The target is the sulfur reduction protein DsrE from Micrococcaceae, or possibly one domain of it. Its site is a mostly helical surface with neighboring strands and loops, which a 94-residue minibinder meets mainly through its N-terminal loop and helices 3 and 4.

Target sequence: MNHHLLLHLAGTGDGPQPNLEMAARIARNARAELPDWTIELVVQGPQVALLATGSELAQEVVSLVDAGFIVSACANSLRSAAVDGEGLAAGVRIVSAAVARLATAQMDGAAYIRV

Starting binder: SSNPLALSEEDLEAAVALLLAFEAEGPPTLEEMFAFFEENIPKFPMSPRGKQVMVNTGELLIDAYRDGNGEDSLEALIAALEEAVEAKRAERAQ

Co-folded model of the target and the binder:
Amino acid sequence: MNHHLLLHLAGTGDGPQPNLEMAARIARNARAELPDWTIELVVQGPQVALLATGSELAQEVVSLVDAGFIVSACANSLRSAAVDGEGLAAGVRIVSAAVARLATAQMDGAAYIRV
Amino acid sequence: SSNPLALSEEDLEAAVALLLAFEAEGPPTLEEMFAFFEENIPKFPMSPRGKQVMVNTGELLIDAYRDGNGEDSLEALIAALEEAVEAKRAERAQ
């Protein structure tokens, strides 16, 4: 059985709120302690814009995908942020709604942590 | 497959029924949405893990409603769970 950890990043990332850089660090720290787990970062809300190829964090996003992390973007959030799905960094997945992805993954036995 | 953390077909069917009841009730405020899940999750025939997952799911839905994406998120969630139920039924039929 392969274990699956969901890391949920929501919100704007303003001020002390969790941001994508923090979520990436959390994902890497989790991998170090859970090397055989599948680790998926689900991004909901305005920070989906940082998953685009032209964003200030595009290199970090590509690095996560290349390291084997699953990075999932909420389609509803992409639409709200006016981010074209074809403009996402290579390997970023699109899910129809973050709620649906997070709920069904938990129903399949995934662990869930809100960043 | 025998993932002990995965919800059973019965849990998934109850989860779908709960979400359809939520959709039909259509609570008009975030506070009433919280009340719906608090009142109704214990009444549905789900395992303890199924109930905990539905507590989490209710909170995720309320966040989506707060963000203006609630109706689209609920529709997507119900569709995904109905597919999951059908997948479980297909497994059982084999």
């Amino acid at each position: 059985m392969n274990h699956h950890l969901l890391l949920h990043l929501a919100g704007t990332g303003d001020g002390p709120q969790p941001n994508l850089e923090m979520a990436a660090r959390i994902a890497r720290n989790a991998r170090a302690e859970l090397p055989d787990w599948t680790i998926e970062l689900v991004v909901q809300g305005p920070q989906v814009a940082l998953l685009a190829t032209g964003s200030e964090l595009a290199q970090e996003v590509v690095s996560l995908v290349d390291a084997g992390f699953i990075v999932s973007a909420c389609a509803n959030s992409l639409r709200s942020a006016a981010v074209d799905g074809e403009g996402l960094a290579a390997g970023v997945r699109i899910v129809s709604a973050a709620v649906a992805r997070l709920a069904t993954a938990q129903m399949d036995g995934a662990a869930y942590i809100r960043v | 497959s025998s993932n002990p953390l995965a919800l059973s077909e019965e849990d998934l069917e109850a989860a779908v029924a709960l979400l359809l009841a939520f959709e039909a009730e259509g609570p008009p405020t975030l506070e009433e949405m919280f009340a719906f899940f608090e009142e109704n999750i214990p009444k549905f025939p789900m395992s303890p893990r199924g109930k905990q997952v539905m507590v989490n799911t209710g909170e995720l839905l309320i966040d989506a409603y707060r963000d203006g994406n609630g109706e689209d998120s609920l529709e997507a969630l119900i569709a995904a769970l109905e597919e999951a139920v059908e997948a479980k039924r297909a497994e059982r039929a084999q």

Every structure here, and every gain, loss or tie, is computed rather than measured. Each mutant is made from, and compared with, the incumbent, the best design so far. Residues belong to the binder unless marked as the target's.

Is the target predicted to be bound less tightly after N3->V + L77->V?

Result: Yes, less tightly, so the starting design stays. In the loop, N3 touches target M1 and hydrogen-bonds to the backbone of target D108; valine instead rests against target H3. In helix 4, V77 keeps leucine's contact with target A100 and adds target V99. Either substitution could cause the loss.

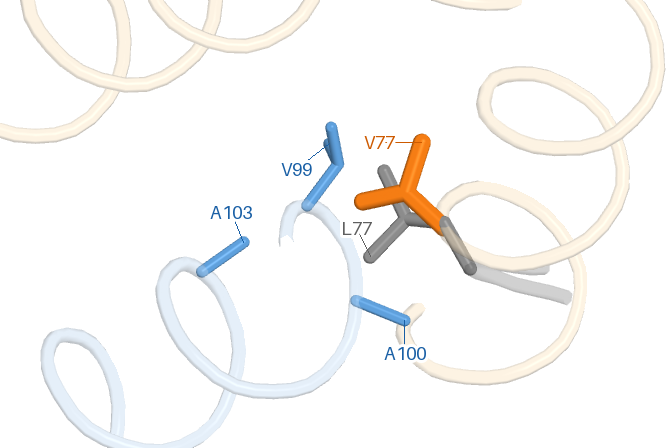
L77->V beside target V99, A100 and A103, with the old side chain gray, the new one orange and target residues blue. In every panel, a dashed line is a polar contact in that particular model; the text goes by what most predictions agree on, which may be fewer bonds.

Is L77->I expected to be harmful or helpful?

Result: Neither, apparently, and it is not kept. Isoleucine reaches target V99 and A103 as well as A100, but these extra nonpolar contacts bring no evident advantage over leucine.

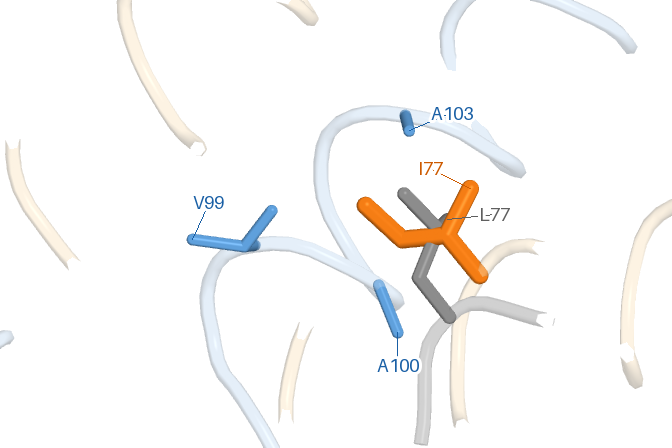
L77->I beside target V99, A100 and A103.

What impact does A6->D have on computed binding strength?

Result: It is essentially unaffected, and A6 stays. This loop position still lies against target D108, now bringing two negative charges together, and N3 loses its hydrogen bond. This incumbent seems to tolerate both changes.

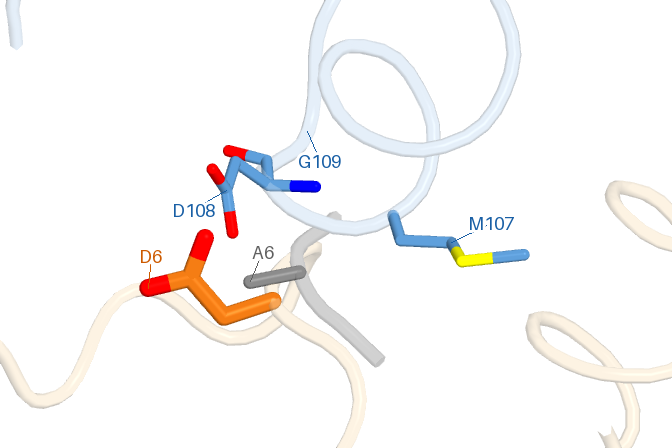
A6->D near target M107, D108 and G109.

Relative to the incumbent, is the N3->Q mutant modelled as a tighter or a looser binder?

Result: Neither, so N3 remains. The longer amide still touches target M1 but gives up the bond to target D108, while T57 loses contact with target A103. That hydrogen bond appears dispensable here.

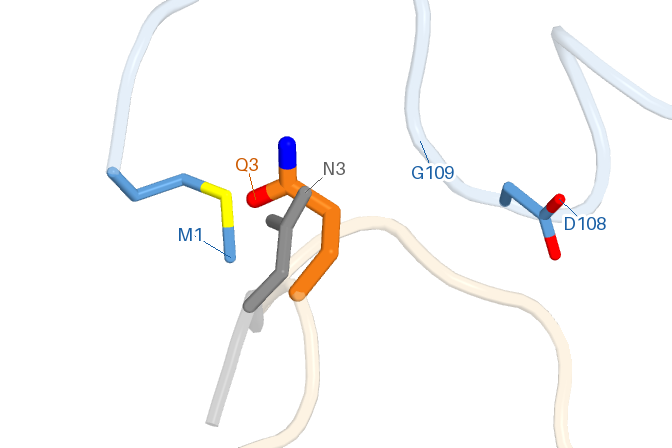
N3->Q with target M1, D108 and G109.

Weaker or stronger in prediction: the binder with T57->L?

Result: Stronger, and it becomes the incumbent. Both side chains reach from helix 3 to target A103, and leucine may suit that nonpolar neighbor better in this setting. The gain comes despite S73 losing contact with target V99.

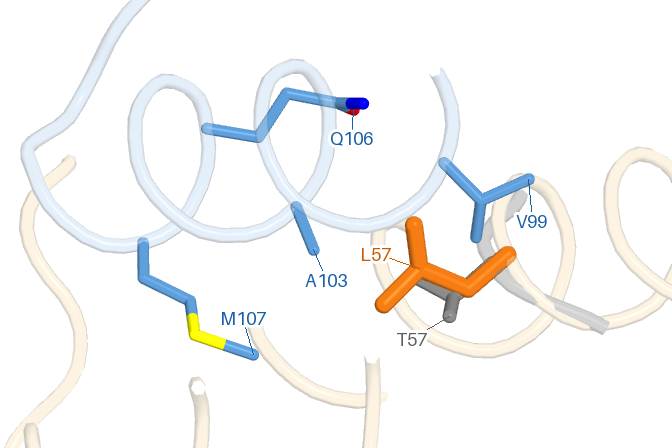
T57->L among target V99, A103, Q106 and M107.

Is the target expected to be bound less tightly after R49->W?

Result: Yes, far less tightly, so R49 stays. From helix 3, arginine hydrogen-bonds to the target backbone at Q106 and A110. The mutant cannot be placed reliably on the target; perhaps a bulky, rigid ring does not fit where the flexible arginine does.

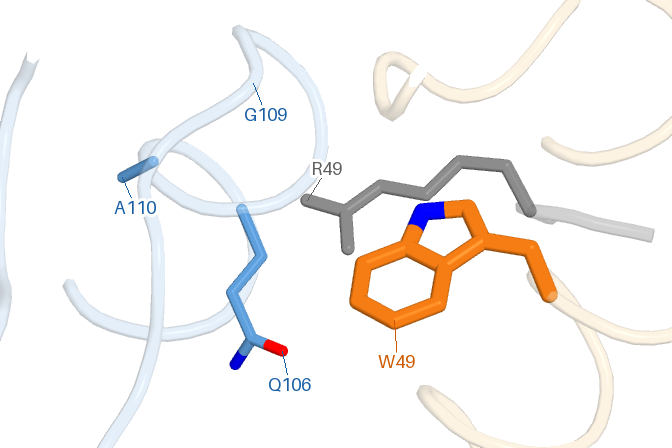
R49->W near target Q106, G109 and A110.

Is A6->D predicted to be harmful or helpful now that L57 is present?

Result: Very harmful, apparently, and it is dropped. Alanine rests against target D108, whereas the aspartate mutant has no dependable bound arrangement. Charge repulsion is plausible, but the contacts do not explain why the same substitution is tolerated alongside T57.

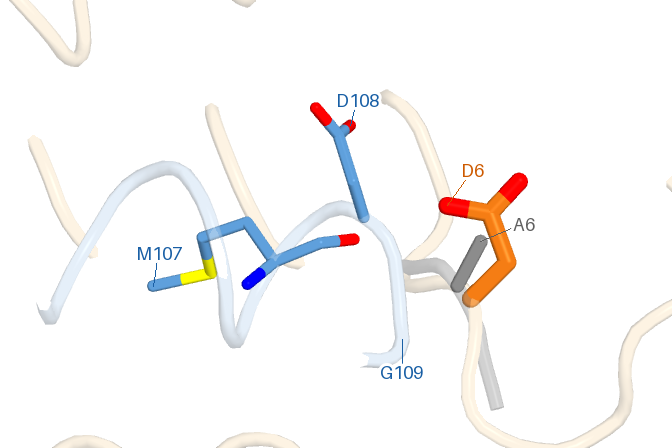
A6->D beside target M107, D108 and G109.

How does N3->D + L5->D affect modelled binding strength?

Result: It decreases, and the incumbent stands. D3 loses asparagine's contacts and only grazes target D108 and G109, while D5, like leucine, lies against target G109. Adding negative charge to the loop near target D108 may be unfavorable, though neither substitution is isolated.

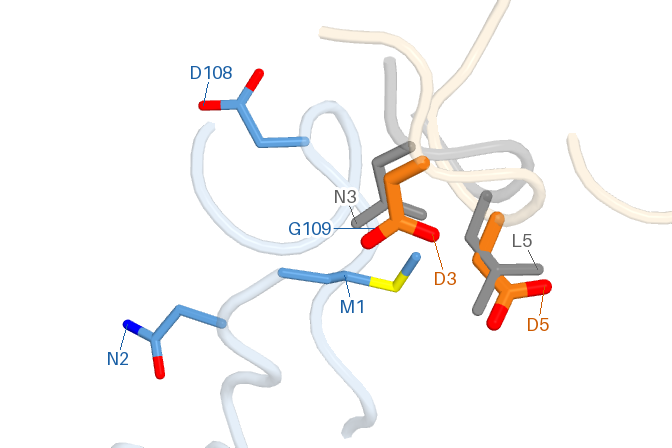
N3->D + L5->D with target M1, N2, D108 and G109.

Compared with the incumbent, is N56->W + L60->H predicted to bind more tightly or more loosely?

Result: Far more loosely, and neither is kept. In helix 3, W56 still touches target Q106 and Y112 but lacks asparagine's hydrogen bond to the former. H60 keeps target V99 and trades target L102 for H8, while L61 loses target V99. The missing bond or the added bulk could be responsible.

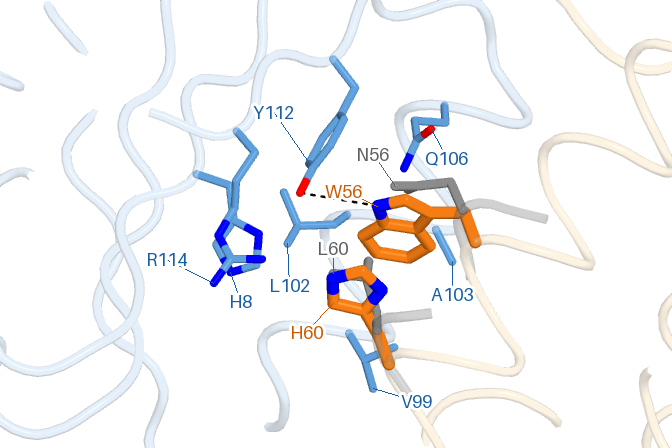
N56->W + L60->H among target H8, V99, L102, Q106 and Y112.

Weaker or stronger, as computed: the binder with L77->Q?

Result: Much weaker, so L77 stays. Leucine sits against target V99 in the incumbent, and with glutamine no trustworthy complex emerges. A polar amide is probably poorly accommodated on this nonpolar patch.

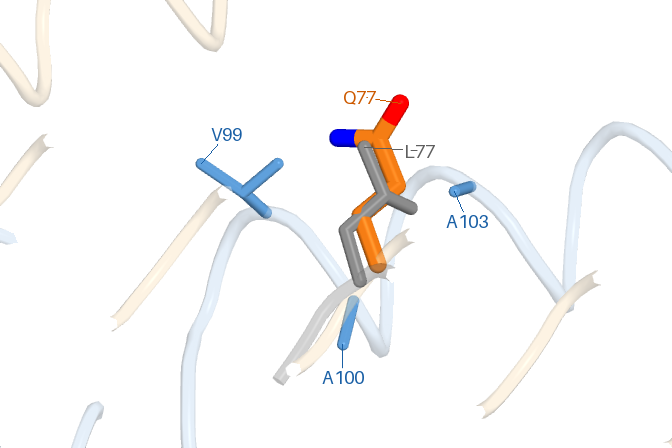
L77->Q beside target V99, A100 and A103.

Will the modelled binder hold the target less tightly after A84->K?

Result: No, more tightly, and K84 is carried forward. Alanine in helix 4 makes no lasting target contact. Lysine reaches target T104 and forms a salt bridge with target D108, so its length and positive charge probably both contribute.

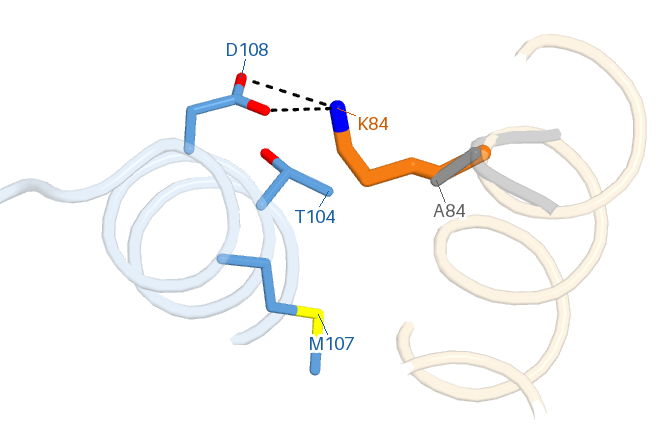
A84->K with target T104, M107 and D108.

Is V53->Q + A76->I computed to be harmful or helpful?

Result: Helpful, apparently, and both join the incumbent. In helix 4, A76 only brushes target A97 and A100, whereas the larger isoleucine settles against target S96 and A97. In helix 3, Q53 keeps valine's contact with target Q106 but loses target M107. Elsewhere, D67 gains a hydrogen bond to target Q44, N69 engages target N76 and S80, and R49 loses its bonds to the target backbone. Better filling at position 76 is plausible, but the credit belongs to the pair.

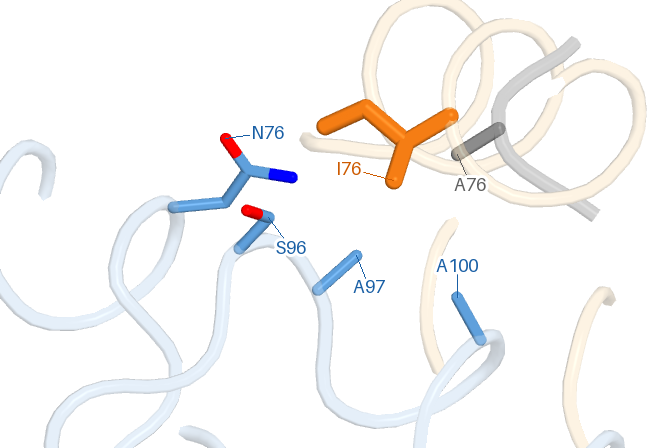
A76->I near target N76, S96, A97 and A100.

What does L7->V do to predicted binding strength?

Result: It stays about the same, and L7 is retained. Both loop residues touch target M107 and make a backbone-to-backbone hydrogen bond with it, which needs no particular side chain. D72 loses its salt bridge to target R79 without evident cost.

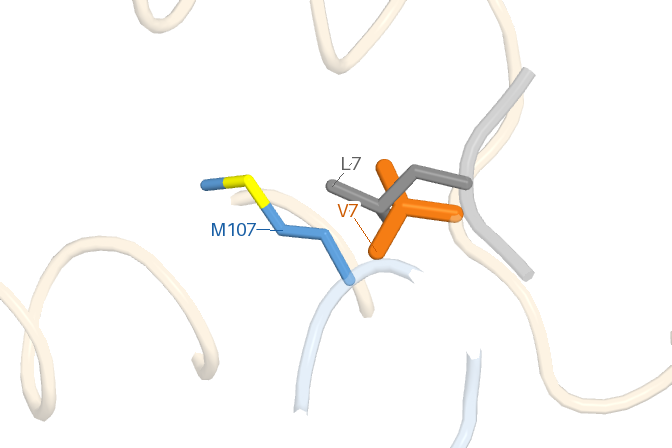
L7->V beside target M107.

Relative to the incumbent, is the L57->T + L60->T mutant expected to be a tighter or a looser binder?

Result: Far tighter, and it takes over. Back as threonine, position 57 eases off target A103 and only skims it and target V99. T60 keeps target V99, exchanges target L102 and Y112 for H8, and hydrogen-bonds through its own backbone to target Q44. Q53 gains a bond to the backbone of target Q106, while L61 and D67 lose their holds on target V99 and Q44, respectively. Smaller side chains may let helix 3 seat differently. The earlier gain from T57->L points toward T60, but L60->T is not tested alone.

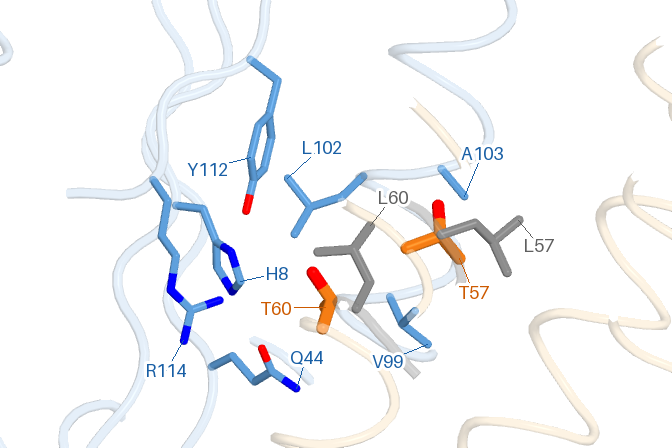
L57->T + L60->T among target H8, Q44, V99, L102, A103 and Y112.

Weaker or stronger, as modelled: the binder with L12->I?

Result: Neither, so L12 stays. Either isomer in helix 1 offers a nonpolar surface to target M107. Q53 also touches that methionine in the mutant, while losing its bond to target Q106.

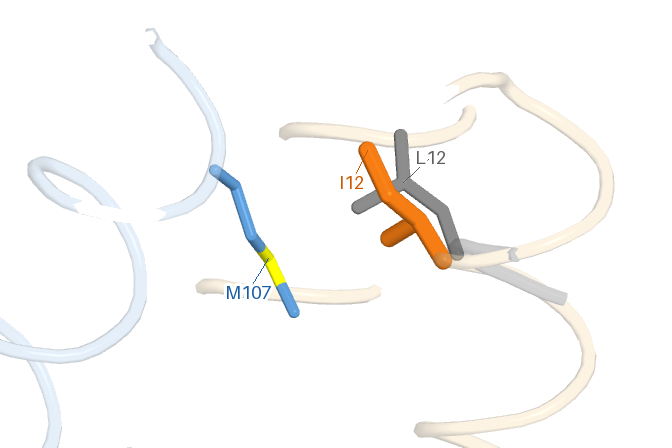
L12->I beside target M107.

Is the target predicted to be held less tightly after D67->L?

Result: Yes, far less tightly, and D67 remains. This helix 3 aspartate lightly brushes target Q44, G45, P46 and S80. Leucine presses against target Q44 and G45, and L61 regains target V99, but T60 and Q53 lose their hydrogen bonds to target Q44 and Q106, respectively. A hydrophobic group at this fairly polar spot may shift the helix.

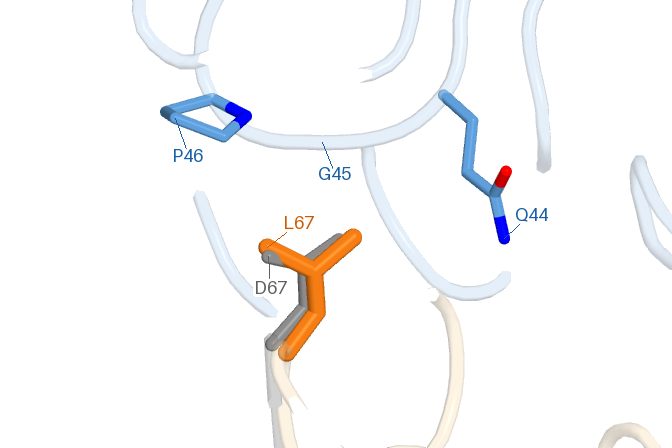
D67->L near target Q44, G45 and P46.

Is N3->Y + D67->L expected to harm or help?

Result: It apparently does great harm, and is discarded. Y3 keeps target M1, adds target G109 and hydrogen-bonds to target H3 instead of D108. L67 again meets target Q44 and G45, T60 adds target L102, and N69 loses its bond to target S80. Since D67->L alone fares badly, it is the likelier cause.

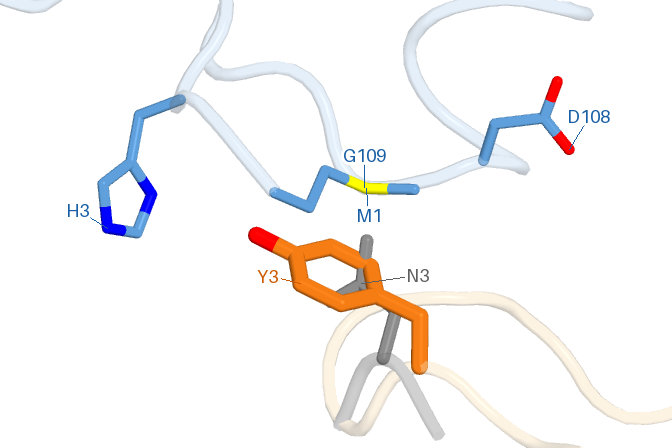
N3->Y with target M1, H3, D108 and G109.

What is the impact of N69->Y + D72->L on computed binding strength?

Result: It decreases, so neither is kept. In helix 4, N69 hydrogen-bonds to target N76 and S80; tyrosine still touches both but bonds to target G45 and S77 instead. L72 rests on target N76, forfeiting aspartate's salt bridge with target R79. That bridge also disappears harmlessly with L7->V, so its loss may not be the whole explanation.

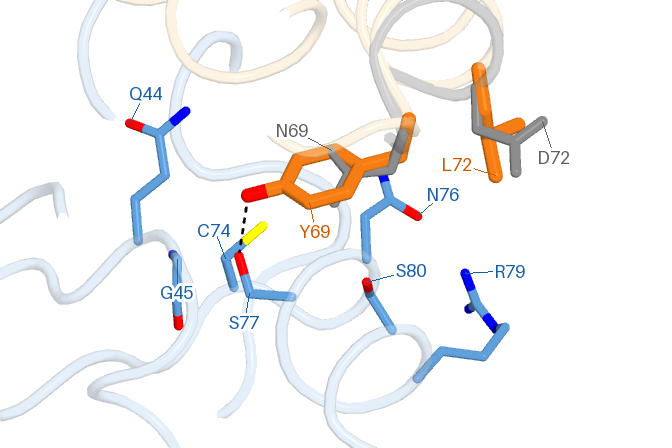
N69->Y + D72->L among target G45, N76, S77, R79 and S80.

Against the incumbent, is the S73->D + L77->A mutant a tighter or a looser binder in prediction?

Result: Neither, and the incumbent stays. D73 preserves serine's hydrogen bond from helix 4 to target N76 and adds contact with target A97. A77 still touches target V99 and A100. A small nonpolar residue may suffice there, or D73 may offset a loss.

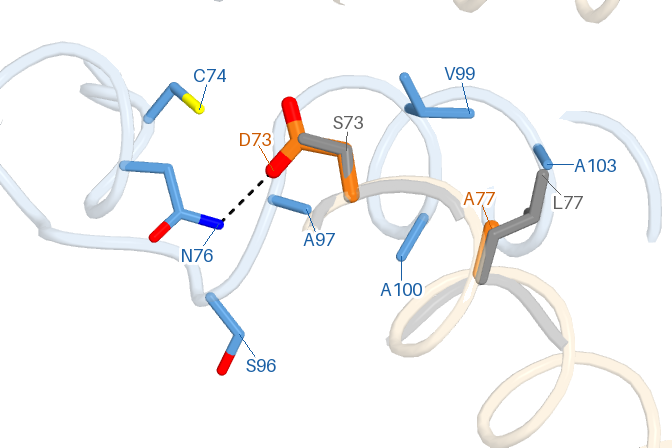
S73->D + L77->A near target N76, A97, V99 and A100.

The best design overall carries V53->Q + L60->T + A76->I + A84->K, with position 57 back at threonine. It is predicted to bind far better than the start, through a confidently modelled interface.

Final binder: SSNPLALSEEDLEAAVALLLAFEAEGPPTLEEMFAFFEENIPKFPMSPRGKQQMVNTGETLIDAYRDGNGEDSLEILIAALEEKVEAKRAERAQ

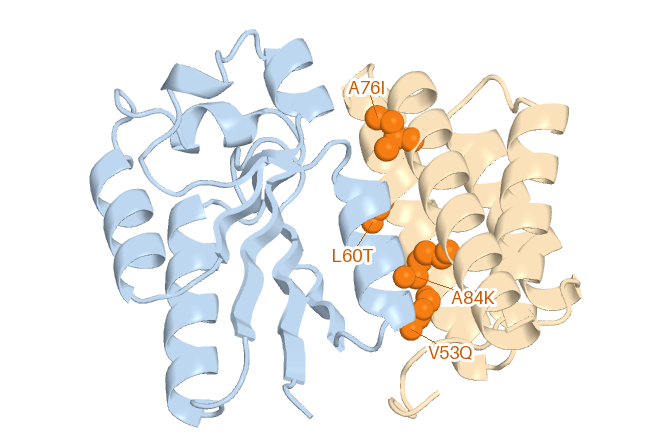
The final complex, with the target pale blue, the binder pale orange and side chains that differ from the start as orange spheres.

What, then, does this target want from a binder? Along helix 4, the predictions favor a long positive side chain at 84 opposite target D108, and nonpolar residues at 76 and 77 over target S96, A97, V99 and A100. Polar N69, D72 and S73 serve the patch formed by target N76, R79 and S80. Hydrophobic residues at 7, 12 and 81 gather around target M107, with some freedom of shape at 7 and 12.

On helix 3, the favored combination has amides at 53 and 56 hydrogen-bonding to target Q106, compact threonines at 57 and 60, and acidic D63 paired with target R114.

The predictions disfavor tryptophan at 49, leucine at 67 and glutamine at 77, as well as the pairs V3 with V77, W56 with H60, and Y69 with L72. Acidic residues in the N-terminal loop near target D108 are risky, with a cost that depends on the rest of the binder.